The target is a DUF4265 domain-containing protein from Pseudovibrio, possibly one domain of a longer chain. Its site spans several strands, a neighbouring helix and surrounding loops, mixing hydrophobic side chains with many acidic ones.

Target sequence: MTSPRDIFEISLPLNPQDWHGYTSEQVWASAVGDGRYKLENTPFFAHGLALGDVVRARKSKGKLLFEAVMTPSGHATYRIIIEDEASPEEVNQFWGRLDALGCTCEDIEGDLPLFSIDVPPGIDLDTVRARLQEGEDYGVWSFEEACCPA

The starting binder, a 69-residue minibinder: MASDESIFDAIRRFRRENPDATLEERDEFVERYAAENGLDPSKFRFSEGPSADSGMTPEEIVAAWRRRR

The predicted pose of the binder on its target:
């Protein structure tokens, strides 16, 4: 985010008993008033959240804590882990298929081959899922669905 | 102009080799890589990692991801 507008950090609670072991995840958001915030990045571990969602958060002990999704954005969220054995050409080719559909990708800081994928509204999710599954079947990545709009 | 690394591996390597890089420098790296490899640089964004520490290494996290499948 290069905009000079006010950006806030919202703490998303995570269950440390889940596969990742984390207790929280931070996301960036812009205020839209009345304790509501619009997500400005795609979460990497939380489920049920997508880029652009308007959420309610409350201030507690100097932090903004997520409470609920108020207005879903219509975006979907997927995640991939790139397989060690995949060739660079294969990875770029399979990513290119998602790119062509309009998907974008965020990398996480740290040495993880984990990437979060945003799917804007209006894109055929059956096609996105098929492209993800093709990459998984070919050994390029493994994937999960984190948020699918109704 | 095939690369020895995928875009994903190139981004990870850049971050390891340049831990103090600004977001602008990271964006410039992605733009260069994308131009050389026929990719759209606007499709890649950088985010900070999780704030809470699980105590697991990156390798342990990847192994945990793979086990739940």
């Amino acid at each position: 985010m290069t905009s000079p507008r006010d950006i806030f950090e919202i703490s998303l609670p995570l269950n440390p008993q889940d596969w990742h072991g984390y207790t929280s995840e931070q996301v960036w958001a812009s205020a839209v008033g009345d304790g509501r915030y619009k997500l400005e990045n795609t979460p990497f571990f939380a489920h049920g959240l997508a880029l652009g969602d308007v959420v309610r958060a409350r201030k507690s002990k100097g932090k903004l804590l997520f409470e609920a999704v108020m207005t879903p954005s219509g975006h979907a969220t997927y995640r991939i882990i790139i397989e060690d054995e995949a060739s660079p050409e294969e990875v770029n080719q399979f990513w290119g298929r998602l790119d062509a559909l309009g998907c974008t990708c965020e990398d996480i800081e740290g040495d993880l081959p984990l990437f979060s994928i945003d799917v804007p509204p209006g894109i055929d999710l059956d096609t996105v899922r098929a492209r993800l599954q093709e990459g998984e079947d070919y050994g390029v990545w493994s994937f999960e669905e984190a948020c699918c709009p109704a | 102009m095939a690369s020895d690394e995928s875009i994903f591996d190139a981004i990870r390597r850049f971050r390891r080799e340049n831990p103090d890089a600004t977001l602008e420098e990271r964006d410039e790296f992605v733009e260069r890589y994308a131009a050389e490899n026929g990719l759209d640089p606007s499709k890649f964004r950088f985010s900070e990692g999780p704030s809470a520490d699980s105590g697991m290494t990156p390798e342990e996290i990847v192994a945990a991801w793979r086990r739940r499948r």

All structures here are computed, and each sequence change is judged from a model's rating of the predicted interface, not from measurement. Substitutions are always in the binder, and the residues they touch are the target's. Each mutant is built on the current lead and compared with it, beginning with the starting design.

What do R45M and E48W do together? The binder's Arg45 hydrogen-bonds to the backbone of the target's Glu40, rests on Glu106 and pairs backbones with Cys105 and Asp107. Its Glu48 only grazes Trp28 and Glu109.

Prediction: The mutant is less likely to bind, by the model. Trp48 packs on the target's Trp28, but Met45 loses the Glu40 and Asp107 bonds, and the binder's Arg69 loses its salt bridge to Glu136. These losses may outweigh the new packing.

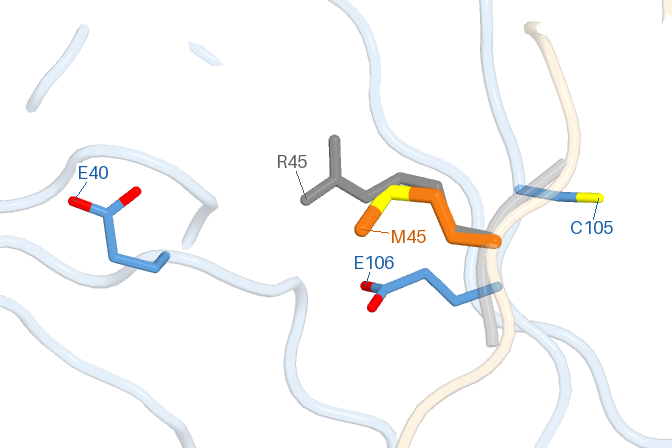
R45M beside the target's Glu40, Cys105 and Glu106, with the old side chain gray, the new one orange and target residues blue. Each close-up shows one of several predicted models, with close polar atoms joined by dashes; a bond that most other predictions lack is treated as absent in the text.

What about E48R alone, reversing the charge of that loop glutamate near the target's Trp28 and Glu109?

Prediction: Binding becomes more likely, and this mutant is now the current lead. Arg48 lies against Trp28 and forms a salt bridge with Glu109. A long, positive side chain probably suits this aromatic and acidic patch better than another acid.

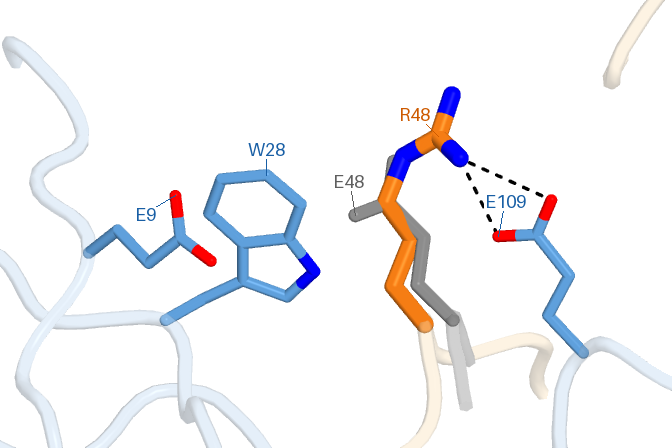
E48R with the target's Glu9, Trp28 and Glu109.

How do S6D and R45W fare? The binder's Ser6 sits against the target's Pro88 and Val91. In the current lead, Arg45 supplements its backbone pairing with a hydrogen bond to Thr104 and a salt bridge to Glu106.

Prediction: The model finds binding far less likely and cannot place the binder reliably. A charge against nonpolar residues could be responsible, as could a bulky ring replacing arginine's polar contacts.

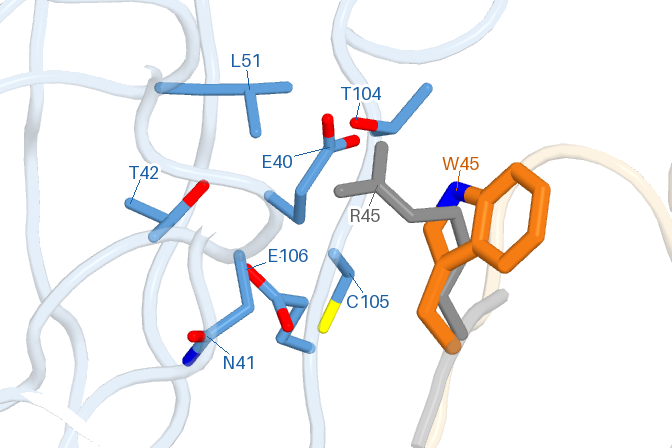
R45W near the target's Thr104, Cys105 and Glu106.

What follows from D4A, F44V and R68S? The binder's Asp4 brushes the target's Pro88, Phe44 packs on Trp95 and Cys105, and Arg68 lies on Trp19 while forming a salt bridge with Glu144.

Prediction: This combination is less likely to bind. Ala4 remains peripheral, Val44 touches Asp107 instead of Trp95 and Cys105, and Ser68 keeps only Trp19. Lost aromatic packing is a plausible cause, though the substitutions cannot be separated.

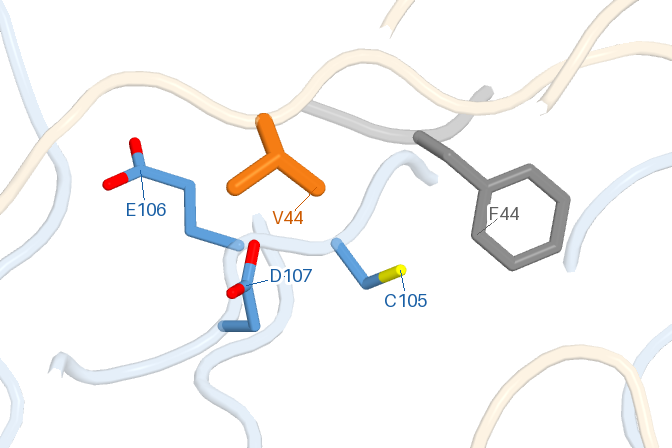
F44V near the target's Cys105, Glu106 and Asp107, with the old binder laid onto the new pose.

And R12T? From the first helix, the binder's Arg12 forms a salt bridge with the target's Asp111 and packs on Pro113 and Phe115.

Prediction: The modelled chance of binding falls. Thr12 hardly reaches Asp111 or Phe115, and a new salt bridge from the binder's Arg48 to Glu9 does not compensate. Threonine seems too short to supply either the charge pair or the packing.

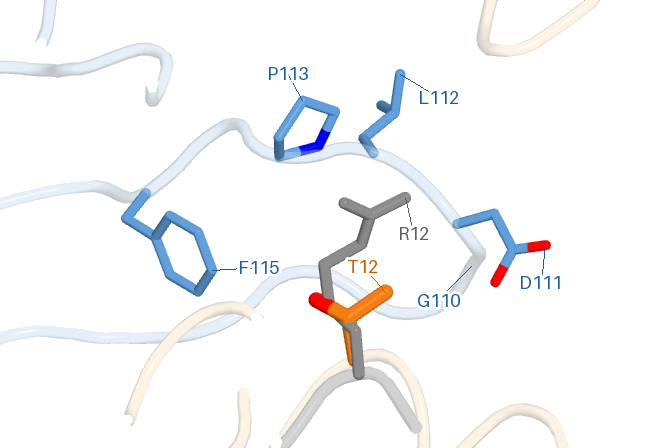
R12T with the target's Asp111, Pro113 and Phe115.

What happens with S54W and W65I? The binder's Ser54 touches the target's Tyr22. Trp65 hydrogen-bonds to Ser142 and fills a broad pocket formed by that residue, Trp19, Arg79, Ile80, Ile81, Leu114, Phe143 and Glu144.

Prediction: Binding is much less likely, with no dependable arrangement of the two chains. Isoleucine may underfill the pocket, or tryptophan may crowd Tyr22.

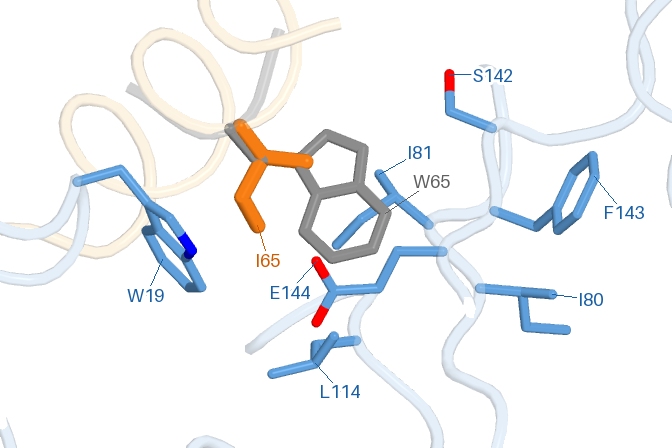
W65I among the target's Trp19, Ile81, Leu114 and Phe143.

How does the binder respond to D40M and G49E? Its Asp40 lies near a like charge, the target's Asp99, while Gly49 skims Ile108 and Glu109.

Prediction: By the model, it is less likely to bind. Met40 packs on Asp99 and bonds to it through its own backbone, but the binder's Lys43 loses its salt bridge and hydrogen bond there. Glu49 also lands against Glu109, so one repulsion appears to be traded for another.

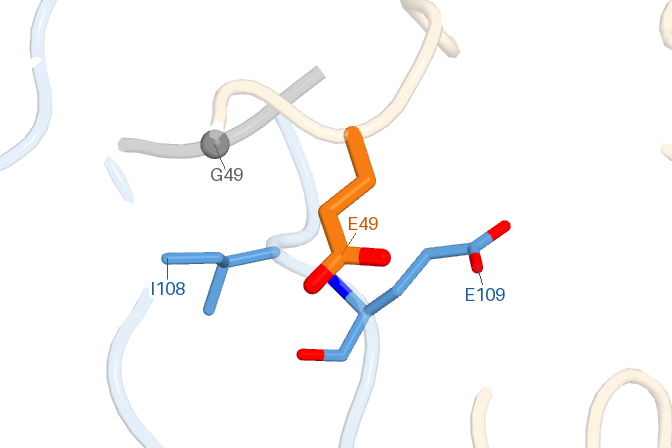
G49E beside the target's Ile108 and Glu109, with the old binder laid onto the new pose.

What of E5K with F44D? The binder's Glu5 makes only glancing contact with the target's Pro88 and Asn92, whereas Phe44 sits against Trp95 and Cys105.

Prediction: The likelihood of binding drops sharply, and the model settles on no trustworthy complex. Putting a charge where a ring covered hydrophobic surface is the likelier cause, although E5K may contribute.

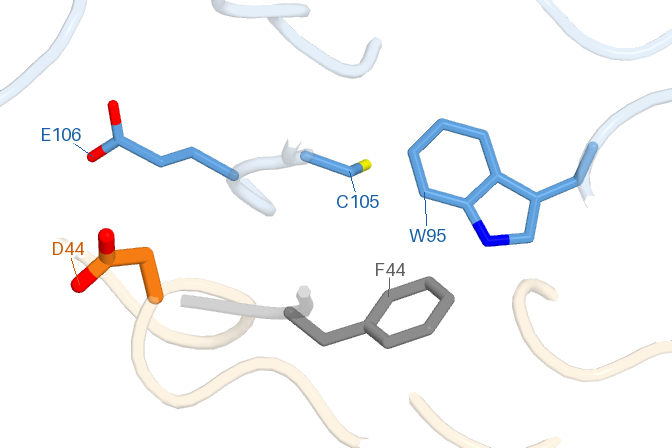
F44D near the target's Trp95, Cys105 and Glu106, with the mutant laid onto the earlier design's pose.

Where do R12L, S47G and W65F take the design? The binder's Arg12 engages the target's Asp111, Pro113 and Phe115, and Trp65 occupies the pocket beside Trp19. Ser47 touches Asn41 and Glu106, hydrogen-bonding to the former, and pairs backbones with Asp107 and Glu109.

Prediction: This mutant is more likely to bind, and all three substitutions enter the current lead. Leu12 gives up the salt bridge but keeps the packing. Phe65 retains the pocket contacts without the Ser142 hydrogen bond, and Gly47 keeps only its bond to Asp107. The binder's Arg48 gains Glu9, Gln26 and Val27, perhaps because glycine frees the loop, but no one substitution can be credited.

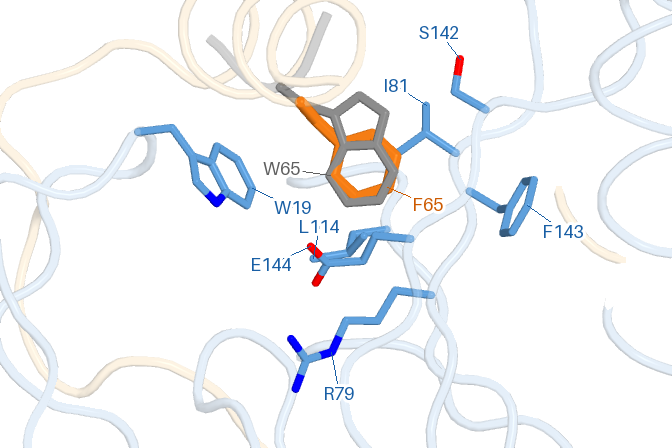
W65F among the target's Trp19, Arg79, Ile81, Leu114 and Ser142.

What if L12R restores the arginine, alongside V62A? The binder's Leu12 rests on the target's Pro113 and Phe115, and Val62 on Ile81 and Pro113.

Prediction: Binding is about as likely as before, so the current lead stays. Arg12 regains Asp111 and bonds to the Leu112 backbone. However, Ala62 loses Pro113, and the binder's Arg26 loses a salt bridge to Asp107. Gains and losses may cancel.

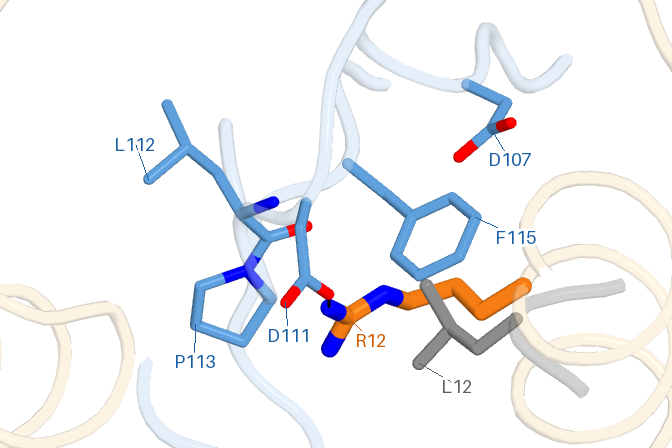
L12R with the target's Asp111, Leu112, Pro113 and Phe115.

How about R15I and R45Y? The binder's Arg15 forms a salt bridge with the target's Asp107, bonds to the Ile108 backbone and touches Glu109. Arg45 holds Thr104 and Glu106 with its side chain.

Prediction: The model makes this pair far less likely to bind. Ile15 is nearly out of contact. Tyr45 preserves backbone pairing and packs on Thr104 and Glu106, but without the polar bonds. The binder's Arg26 also releases Asp107, so weakened charge pairing along this acidic edge is the probable cost.

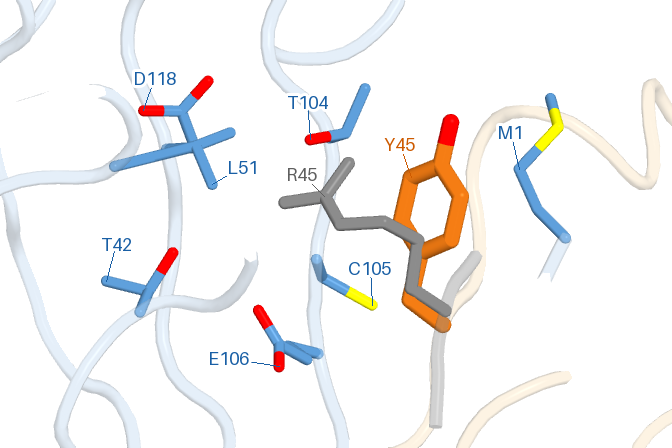
R45Y near the target's Thr104, Cys105 and Glu106.

What comes of A35R and F46V? The binder's Ala35, in the second helix, has no lasting contact with the target, while Phe46 packs on Glu109.

Prediction: The chance of binding rises, making this the current lead. Arg35 stays clear of the target, and Val46 just brushes Glu106 and Asp107. The binder's Arg15 shifts from Ile108 and Glu109 toward Asp111, and Phe8 regains contact with Cys105. These contacts do not clearly explain the gain.

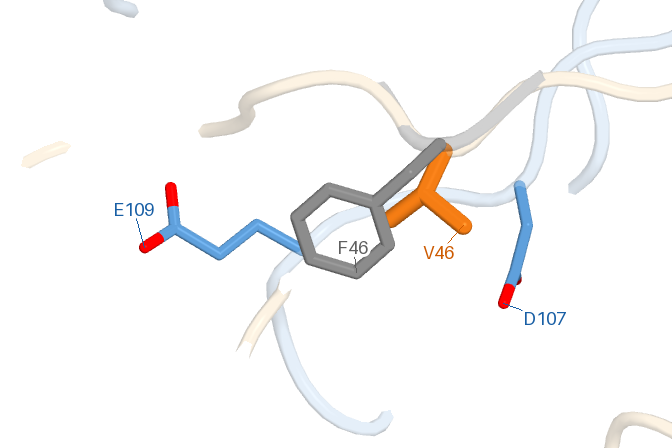
F46V beside the target's Asp107 and Glu109.

Now what do I11Y and L12H do? The binder's Ile11 packs on the target's Asp107 and Phe115, next to Leu12 on Pro113 and Phe115.

Prediction: A steep fall in the likelihood of binding leaves the binder's position uncertain. Two rings with polar groups may fit poorly where aliphatic side chains covered Phe115.

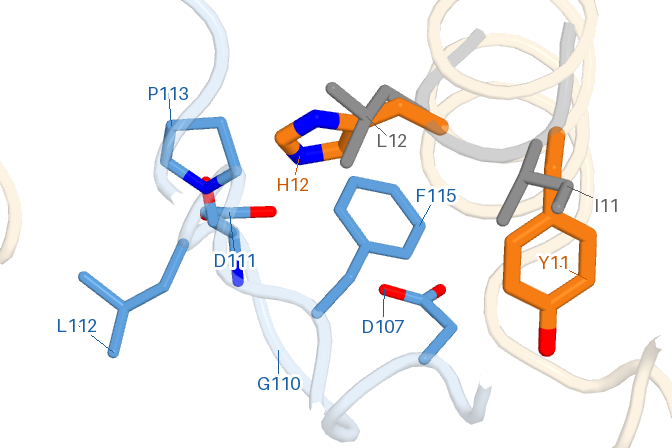
I11Y and L12H near the target's Asp107, Asp111, Pro113 and Phe115.

How do L12R and V62A behave with Arg35 and Val46 in the binder? Leu12 still touches the target's Pro113 and Phe115, and Val62 touches Ile81 and Pro113.

Prediction: Here the pair is more likely to bind, by the model, and joins the current lead. Arg12 adds the Asp111 salt bridge while keeping its packing, and Ala62 now holds both Ile81 and Pro113. The binder's Arg15 returns to Ile108, and Ile7 recovers a backbone bond to Asn92. The pair's value seems to depend on the surrounding sequence.

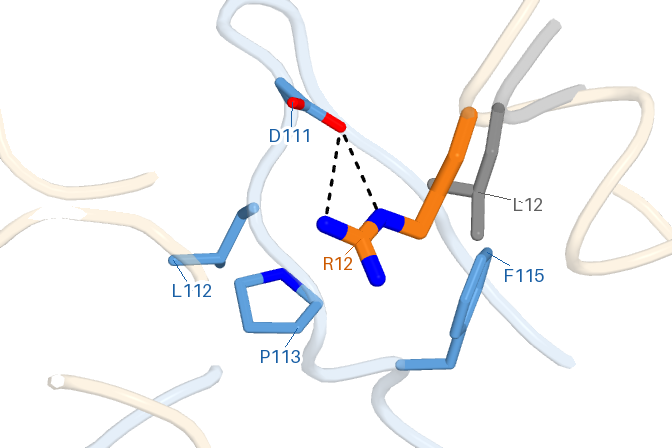
L12R beside the target's Asp111, Leu112, Pro113 and Phe115.

What is the effect of R68V? The binder's Arg68 packs on the target's Trp19, bonds to the Phe143 backbone and forms a salt bridge with Glu144.

Prediction: The likelihood of binding is essentially unchanged, and the substitution is not kept. Val68 retains only Trp19, while the binder's Arg69 gains contacts with Ser142 and Phe143. The Glu144 salt bridge appears dispensable here.

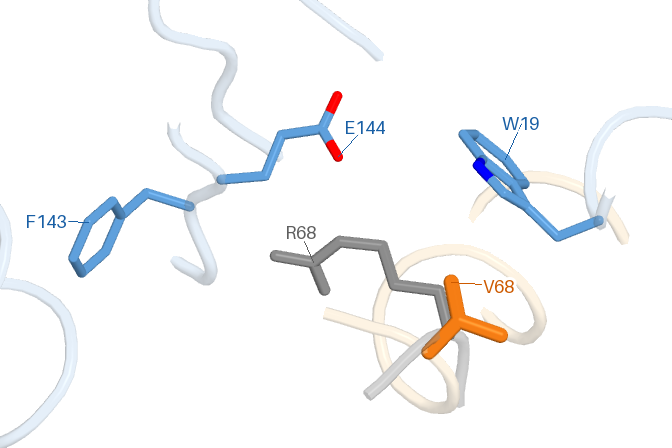
R68V with the target's Trp19, Phe143 and Glu144.

What do S6L, F44V and R45K bring? The binder's Ser6 meets the target's Pro88 and Val91, Phe44 meets Trp95 and Cys105, and Arg45 pairs backbones with Cys105 and Asp107.

Prediction: This mutant is much less likely to bind, and its placement is unresolved. Lysine keeps the charge, so suspicion falls on the lost ring or on crowding by Leu6, though none of the three is tested alone.

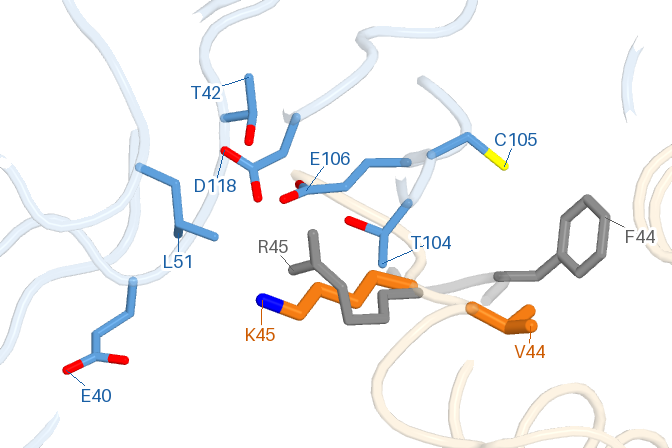
F44V and R45K near the target's Thr104, Cys105 and Glu106.

The best design overall carries A35R, F46V, S47G, E48R, V62A and W65F, with Arg12 restored. By the model, it is far more likely to bind than the starting design.

Final sequence: MASDESIFDAIRRFRRENPDATLEERDEFVERYARENGLDPSKFRVGRGPSADSGMTPEEIAAAFRRRR

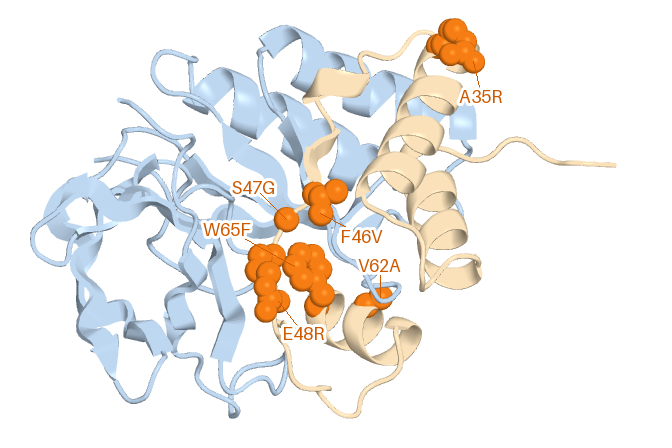
The final complex, with the target pale blue, the binder pale orange and side chains that differ from the start as orange spheres.

The predictions favor a binder whose residues 43 to 47 pair backbones with the target's Cys105 and Asp107, flanked by aromatic anchors. Binder Phe8, never varied, sits among Ile80, Ile82, Val91, Trp95 and Phe115, while binder Phe44 covers Trp95 and Cys105. Position 65 suits phenylalanine or tryptophan in the pocket by Trp19. Position 12 needs enough reach to pack on Pro113 and Phe115, as leucine and arginine do.

Around these anchors, the acidic surface favors binder arginines at 15, 45 and 48, and Lys43 facing Asp99. Of these, only Arg48 is supported by a single substitution. Small residues fit at 46, 47 and 62, and position 68 tolerates valine. The predictions argue against shortening position 12 to threonine and, more tentatively, against removing the ring at 44 or 65, adding bulk at 6, 11 or 54, or placing acids beside the target's Glu109.